User: A histidine, with two more close by in the sequence, marks a surface patch on beta-phosphoglucomutase from Bacteroidota. What does a 68-residue minibinder need in order to fit there?

The target sequence is: MKFEEKAIIFDMDGTLVDNISYHEDSWILFLKEYGINIEPEHFVAHNHGTMNEMIVRFFGNDISREKIYDLGLKKEEAYQNLYRNHIKEVNGLTFFLQKLNQKQKKVGLATMGIPFSIDFILDGLNVKRFFQQITGGVEVVKGKPDPEIFLKTLDKLQIDRKDSIVVEDSIGGIKAALAAGIKVVGITTTHSKEELLDNGCFQVIDDYSHIEIA

The starting binder is: MKIYVMKDLEERMSKESLEKLLKLAEENVGKSVIFDYTDKKGKKKRIKARFLEDFEGDVRTIYQNLPQ

Predicted starting complex, target first:
Amino acid sequence: MKFEEKAIIFDMDGTLVDNISYHEDSWILFLKEYGINIEPEHFVAHNHGTMNEMIVRFFGNDISREKIYDLGLKKEEAYQNLYRNHIKEVNGLTFFLQKLNQKQKKVGLATMGIPFSIDFILDGLNVKRFFQQITGGVEVVKGKPDPEIFLKTLDKLQIDRKDSIVVEDSIGGIKAALAAGIKVVGITTTHSKEELLDNGCFQVIDDYSHIEIA
Amino acid sequence: MKIYVMKDLEERMSKESLEKLLKLAEENVGKSVIFDYTDKKGKKKRIKARFLEDFEGDVRTIYQNLPQ
């Protein structure tokens, strides 16, 4: 792959780290603990949006904002307990981030993660310094596949969508980026190359280890 | 649109109850309903069912058991 754009916006979960299975496992265990039953093999199709959207999706919209917040924190704790000793970057990430910095590219992060989750990953990988702008799920009204998070990140970076790319692993994230008018590089941590291309990615990578920067 | 009901509900529900639940799912995408049924063993059950739509437009039913 050859990267020529002035800016790059990364997703976090499934893109910086290959952690989607840990989120899925923690969601299923968490929901079952609260008596909510869903077949694990079908959970993936509903694993999108902000934490608040996820909590409302599974618990219903008749719970208080305080309860939604508390449930989100408990789910995050369950996830971190599962993933803490397994944090590992997608191959070549740190080296690629260093090269982006050397070439003075604008680098953003656009994630549905809550602040605790963002800190957990960025501190765990020791890569926070490479991201000039970070947009988290609490900063948007609607989560992916809504384009809001990518539009907000473009604004923060003060960069035109045509000068940017998004790196994404998820169908919801791909849809969000395309709706924002940004070209998408798919990463194969979650879906096959064929599936990523079929959903509108203009290129697909397996990891960051062989990216030429212009 | 395909509508999926969890296997354990399919195994417990009469055909009539399952048909009623599927009809509710069609009418209540993205919503919750309280659903009462009698299982195959004659026991009365109450659930809170939610009908979740994915990006392909297919619907999956999730549920909580409720006290009678």

Expert: The starting binder has no reliably predicted position on the target. All structures and binding effects here are computed, and would need experiments to confirm them. Each trial mutates the incumbent, the best binder so far, and is compared with it.

User: What happens with Arg50 to Met and Arg60 to Lys?

Expert: Predicted affinity is lower. Neither version can be placed with confidence, so no contacts explain the difference. The starting binder remains the incumbent.

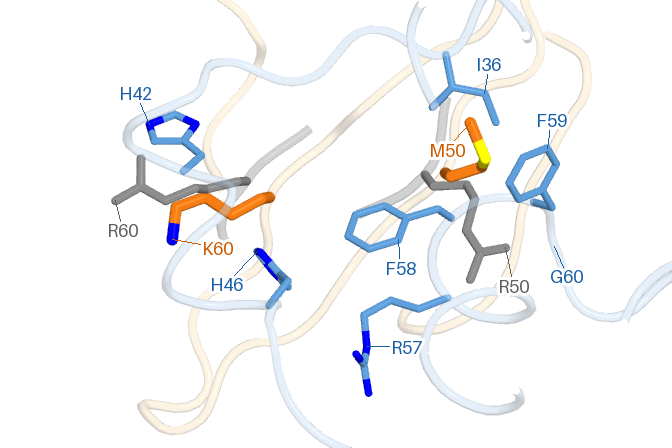
Arg50 to Met and Arg60 to Lys, with old side chains gray, new ones orange, and target residues, including His42, His46 and Arg57, blue. These views use one predicted model apiece and draw its polar contacts as dashes; only those that persist from model to model count as bonds in the text.

User: And Lys15 to Pro, Arg50 to Lys, Tyr63 to Arg and Gln64 to Tyr?

Expert: This set is computed to be favorable and becomes the incumbent. A defined interface appears. Binder Lys50 hydrogen-bonds to the backbone of target Arg57, and binder Arg63 lies against target Asn37, hydrogen-bonding to it through its own backbone. Binder Tyr64 rests on target Ile36 and hydrogen-bonds to the backbone of target Phe58, a double role that suits a ring tipped with a hydroxyl. Binder Pro15 makes no consistent contact. Since the mutations arrive together, none earns the credit alone.

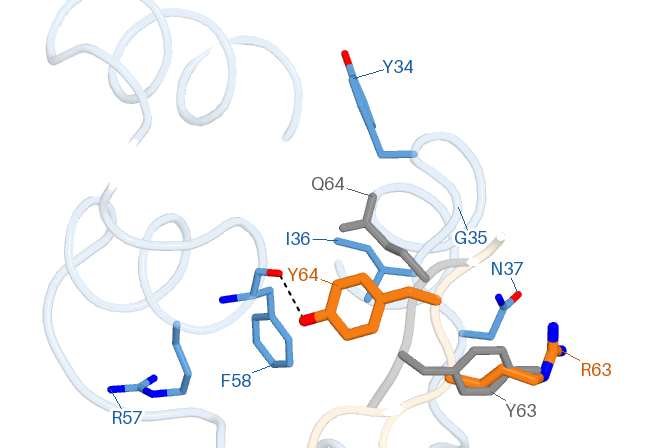
Tyr63 to Arg and Gln64 to Tyr, with target Ile36, Asn37 and Phe58.

User: What about Leu52 to Ile, Phe55 to Leu, Arg60 to Met and Arg63 to Lys?

Expert: Predicted affinity is lower, and the incumbent stays. In it, binder Leu52 touches target His46, binder Phe55 meets target His48 and Pro145, and binder Arg60 lies along target His42 and His46. The variant has no dependable placement, and any of the mutations could be responsible.

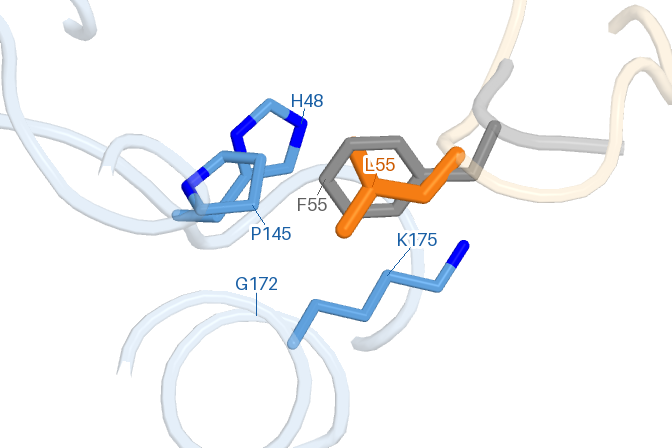
Phe55 to Leu, with target His48, Pro145, Gly172 and Lys175.

User: How does Tyr4 to Lys with Phe55 to Leu fare?

Expert: Predicted affinity is higher, and both mutations carry forward. Binder Lys4 only grazes target His42, where the tyrosine rested, while binder Leu55 keeps the contacts with target His48 and Pro145. Elsewhere, binder Met6 gains contact with target His42, and binder Leu52 with target Arg57. Removing the tyrosine may let the methionine settle in, though neither mutation is tested alone. Leucine is evidently acceptable at binder position 55, which points to the other mutations for the previous loss.

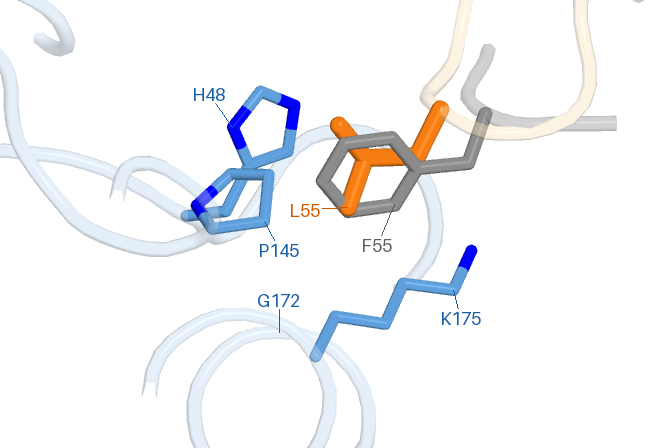
Phe55 to Leu, shown beside target His48 and Pro145.

User: What do Glu53 to Tyr and Ile62 to Met do?

Expert: They are computed to be strongly unfavorable and are discarded. In the incumbent, binder Glu53 just brushes target His46, while binder Ile62 nestles against target Ile38 and Phe58. The variant loses its defined position. Methionine may fit that nonpolar spot less well than branched isoleucine, or the bulky tyrosine may interfere.

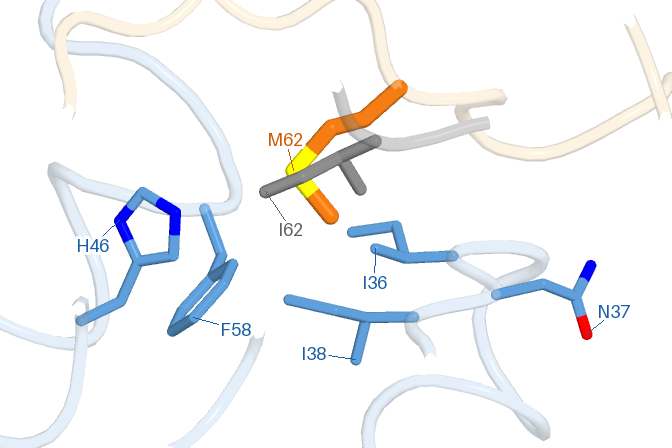
Ile62 to Met, with target Ile36, Ile38 and Phe58.

User: And Met6 to Pro alone?

Expert: Predicted affinity is much lower, so methionine stays. From its loop, binder Met6 reaches across target Asn37, Ile38, Glu39 and His42. With proline, no convincing complex forms in the prediction, probably because the short ring cannot cover that surface and also constrains the backbone.

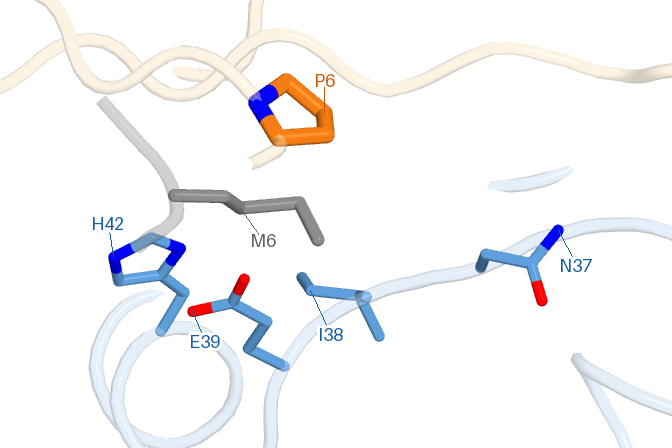
Met6 to Pro, with target Asn37, Ile38, Glu39 and His42.

User: What comes of Tyr64 to Phe?

Expert: It is computed to be unfavorable, and tyrosine is retained. Binder Phe64 still leans on target Ile36, but the hydrogen bond to the backbone of target Phe58 is gone. The side chains differ only by a hydroxyl, so this trial suggests that the bond itself contributes.

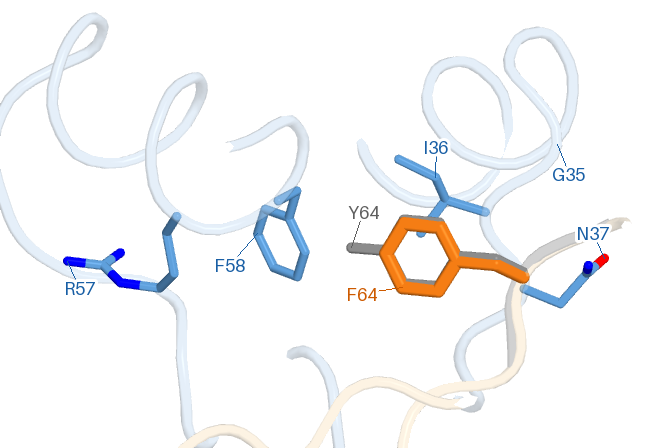
Tyr64 to Phe, with target Ile36, Arg57 and Phe58.

User: How about Asp54 to Lys and Arg60 to Asp?

Expert: Predicted affinity is far lower, leaving the incumbent unchanged. Binder Asp54 touches target Ala45, while binder Arg60, on the next strand, hydrogen-bonds to target His42 and lies against it, Ala45 and His46. With both charges reversed, the binder's placement becomes uncertain. Charge could be the cause, as could aspartate's shorter reach.

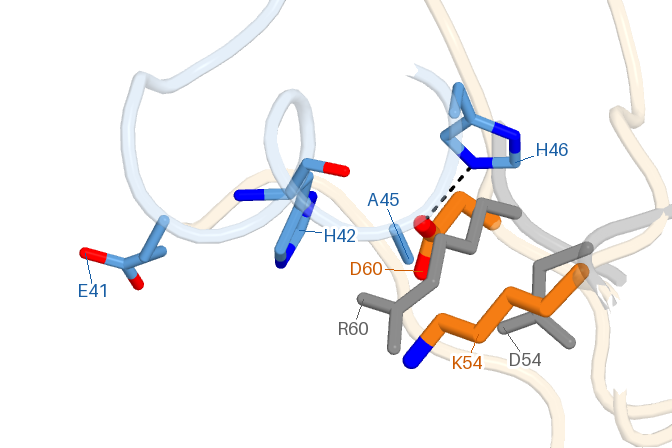
Asp54 to Lys and Arg60 to Asp, with target Glu41, His42, Ala45 and His46.

User: What of Leu52 to Phe with Tyr64 to Glu?

Expert: The pair is computed to be strongly unfavorable and is dropped. Binder Leu52 fits among target His46, Arg57 and Phe58, where phenylalanine may be too large. Glutamate would also put a charge where the binder's tyrosine ring meets nonpolar target Ile36. Both are inferences, since the variant has no trustworthy bound structure.

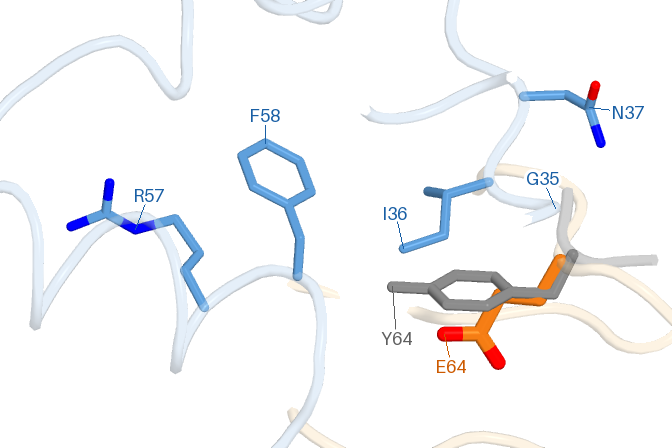
Tyr64 to Glu, laid onto the incumbent's pose beside target Ile36 and Phe58.

User: And Met6 to Val with Leu55 to Asp?

Expert: Predicted affinity is much lower, and neither is kept. The binder no longer settles in a clear position. Valine lacks methionine's reach toward target His42, and aspartate replaces a nonpolar contact against target His48 and Pro145 with a charge that prefers water. Either could account for the loss.

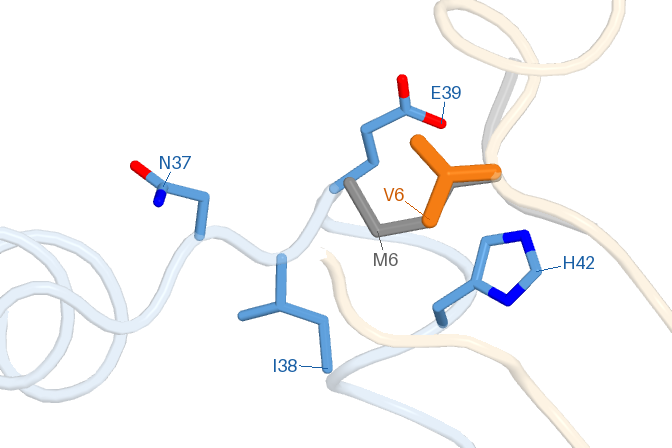
Met6 to Val, overlaid on the incumbent's pose near target Asn37, Glu39 and His42.

User: What follows from Met6 to Ala, Lys50 to Arg, Arg60 to Lys and Arg63 to Met?

Expert: Together they are computed to be highly unfavorable, so the incumbent stands. No reliable interface remains. Alanine removes most of binder Met6's contact surface, and lysine may not reproduce binder Arg60's hydrogen bond to target His42 despite having the same charge. The individual effects cannot be separated.

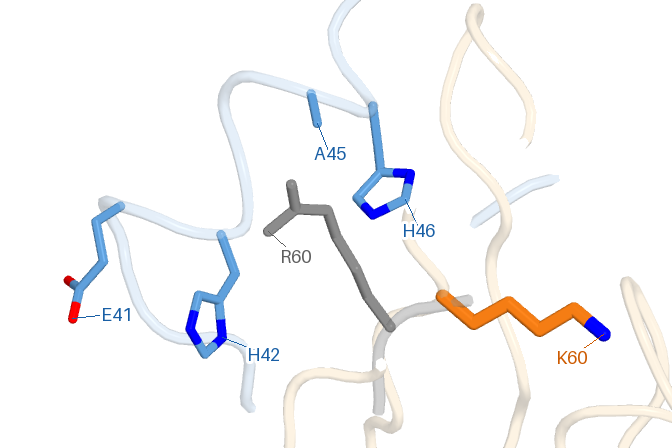
Arg60 to Lys, with target His42, Ala45 and His46.

User: What about Leu52 to Thr, Asp54 to Met, Ile62 to Asn and Tyr64 to Asn?

Expert: Predicted affinity is far lower, and the set is rejected. Binder Leu52, Ile62 and Tyr64 together cover a nonpolar patch that includes target Ile36, Ile38 and Phe58. More polar, mostly smaller replacements plausibly cover it poorly, although the variant's placement is too uncertain to show this.

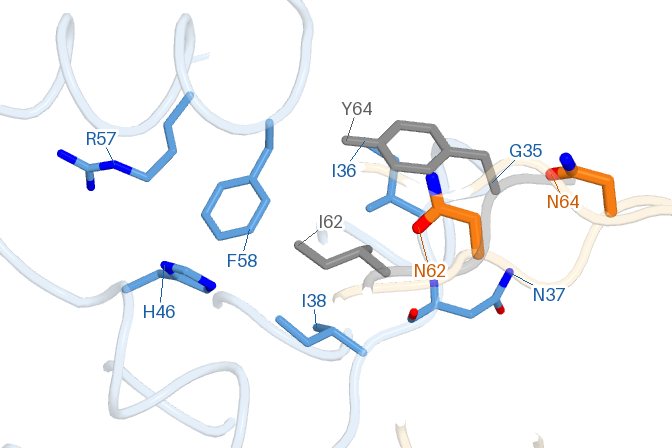
Ile62 to Asn and Tyr64 to Asn, laid onto the incumbent's pose with target Ile36, Ile38 and Phe58.

User: How do Val5 to Leu and Ile62 to Gln compare?

Expert: They are computed to be strongly unfavorable, and the incumbent holds. Binder Val5 only skims target His42, whereas binder Ile62 sits against target Ile38 and Phe58. The variant has no clear docking position. A polar amide among those nonpolar groups is the likelier problem, but the leucine cannot be ruled out.

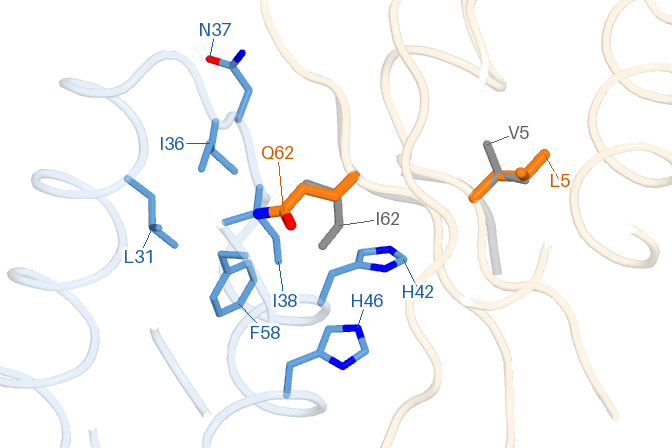
Val5 to Leu and Ile62 to Gln, overlaid on the incumbent's pose with target Ile38, His42 and Phe58.

User: And Met6 to Val, Lys7 to Gln, Leu52 to Gly and Glu53 to Asp?

Expert: Predicted affinity is much lower, so none carries forward. The complex becomes ill defined. Binder Lys7 hydrogen-bonds to target Glu39 through its backbone, which glutamine could also do. Shortening binder Met6 and removing the side chain of binder Leu52 seem more damaging, and glycine may also loosen its strand.

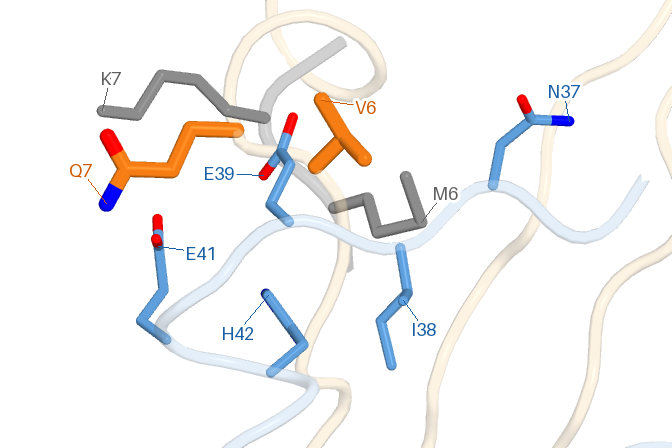
Met6 to Val and Lys7 to Gln, laid onto the incumbent's pose near target Glu39 and His42.

User: What does Asp54 to Ser do by itself?

Expert: It is computed to be strongly unfavorable, and aspartate stays. Binder Asp54 simply rests against target Ala45, yet the serine variant cannot be placed reliably. That modest contact does not explain so large an effect.

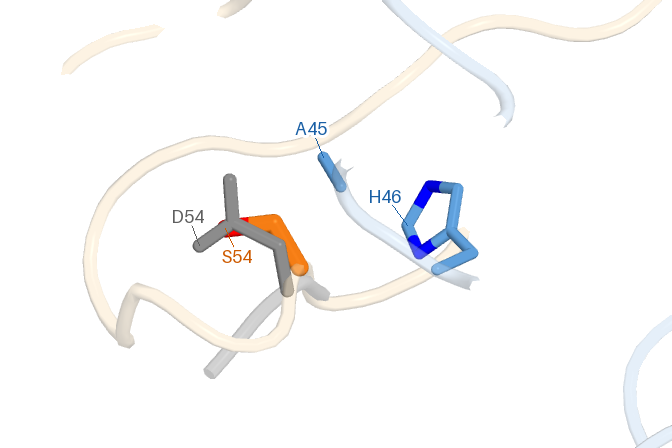
Asp54 to Ser, overlaid on the incumbent's pose with target Ala45 and His46.

User: And Arg60 to His by itself?

Expert: Predicted affinity is much higher, making this the incumbent. Binder His60 keeps the hydrogen bond to target His42 and the contacts with target Ala45 and His46. It no longer lies against target His42 as arginine did, and binder Ile62 loses its contact with target Phe58, so added contacts do not explain the gain. Perhaps a compact ring makes the same bond with less flexibility to give up, or a mostly neutral side chain suits the target's histidines better.

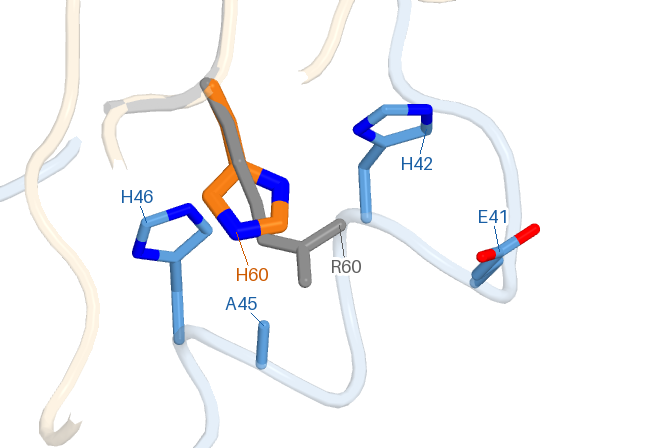
Arg60 to His, with target Glu41, His42, Ala45 and His46.

User: What happens with Lys50 to Leu and Ile62 to Asn?

Expert: The pair is computed to be highly unfavorable and is not adopted. Leucine's side chain cannot make binder Lys50's hydrogen bond to the backbone of target Arg57, and asparagine is a polar substitute for binder Ile62 against target Ile38. Either may be why the predicted placement becomes unreliable.

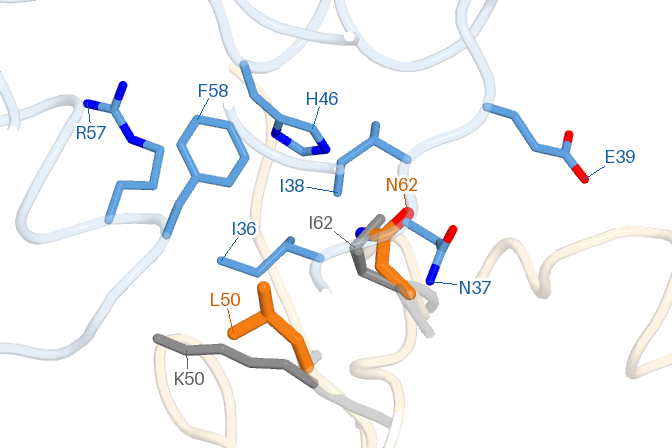
Lys50 to Leu and Ile62 to Asn, with target Ile38, Arg57 and Phe58.

User: Which design is best overall?

Expert: The incumbent from the Arg60 to His trial is best: MKIKVMKDLEERMSPESLEKLLKLAEENVGKSVIFDYTDKKGKKKRIKAKFLEDLEGDVHTIRYNLPQ

Its predicted affinity is far higher than the starting binder's, and its interface is modelled with confidence. It carries Tyr4 to Lys, Lys15 to Pro, Arg50 to Lys, Phe55 to Leu, Arg60 to His, Tyr63 to Arg and Gln64 to Tyr.

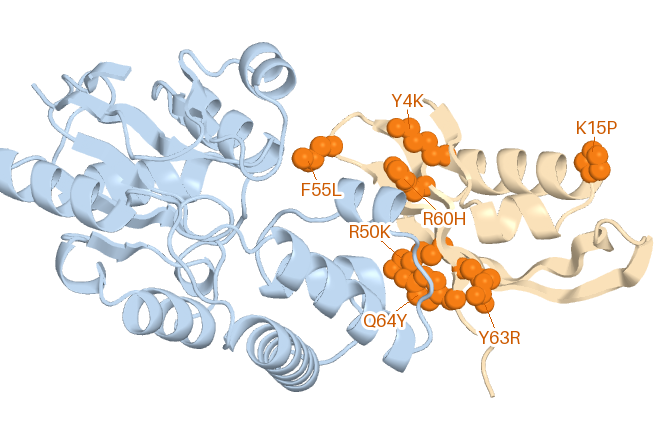
The whole final complex, with the target pale blue, the binder pale orange, and side chains that differ from the start as orange spheres.

User: So what does this target want from a binder?

Expert: The predictions favor fitted nonpolar contacts supported by hydrogen bonds. Single mutations give the clearest evidence, supporting binder His60 as a compact hydrogen-bonding partner for target His42, long and flexible binder Met6 across target Asn37 to Glu39 and His42, and binder Tyr64 with its ring on target Ile36 and its hydroxyl at the backbone of target Phe58. Binder Asp54, beside target Ala45, is preferred over serine for unclear reasons.

Combined mutations suggest keeping the binder's aliphatic side chains: Leu52 against target His46, Arg57 and Phe58, Leu55 against target His48 and Pro145, and Ile62 against target Ile38. The modelled interface also uses backbone hydrogen bonds, from binder Lys7 and Asp8 to target Glu39, binder Arg63 to target Asn37, and binder Asn65 to target Gly35, while binder Lys50 reaches the backbone of target Arg57.

On the binder, the predictions argue against proline at position 6 and against losing the hydroxyl at 64. More tentatively, they discourage short side chains at 6, polar ones at 52, 55 or 62, and lysine, methionine or aspartate at 60.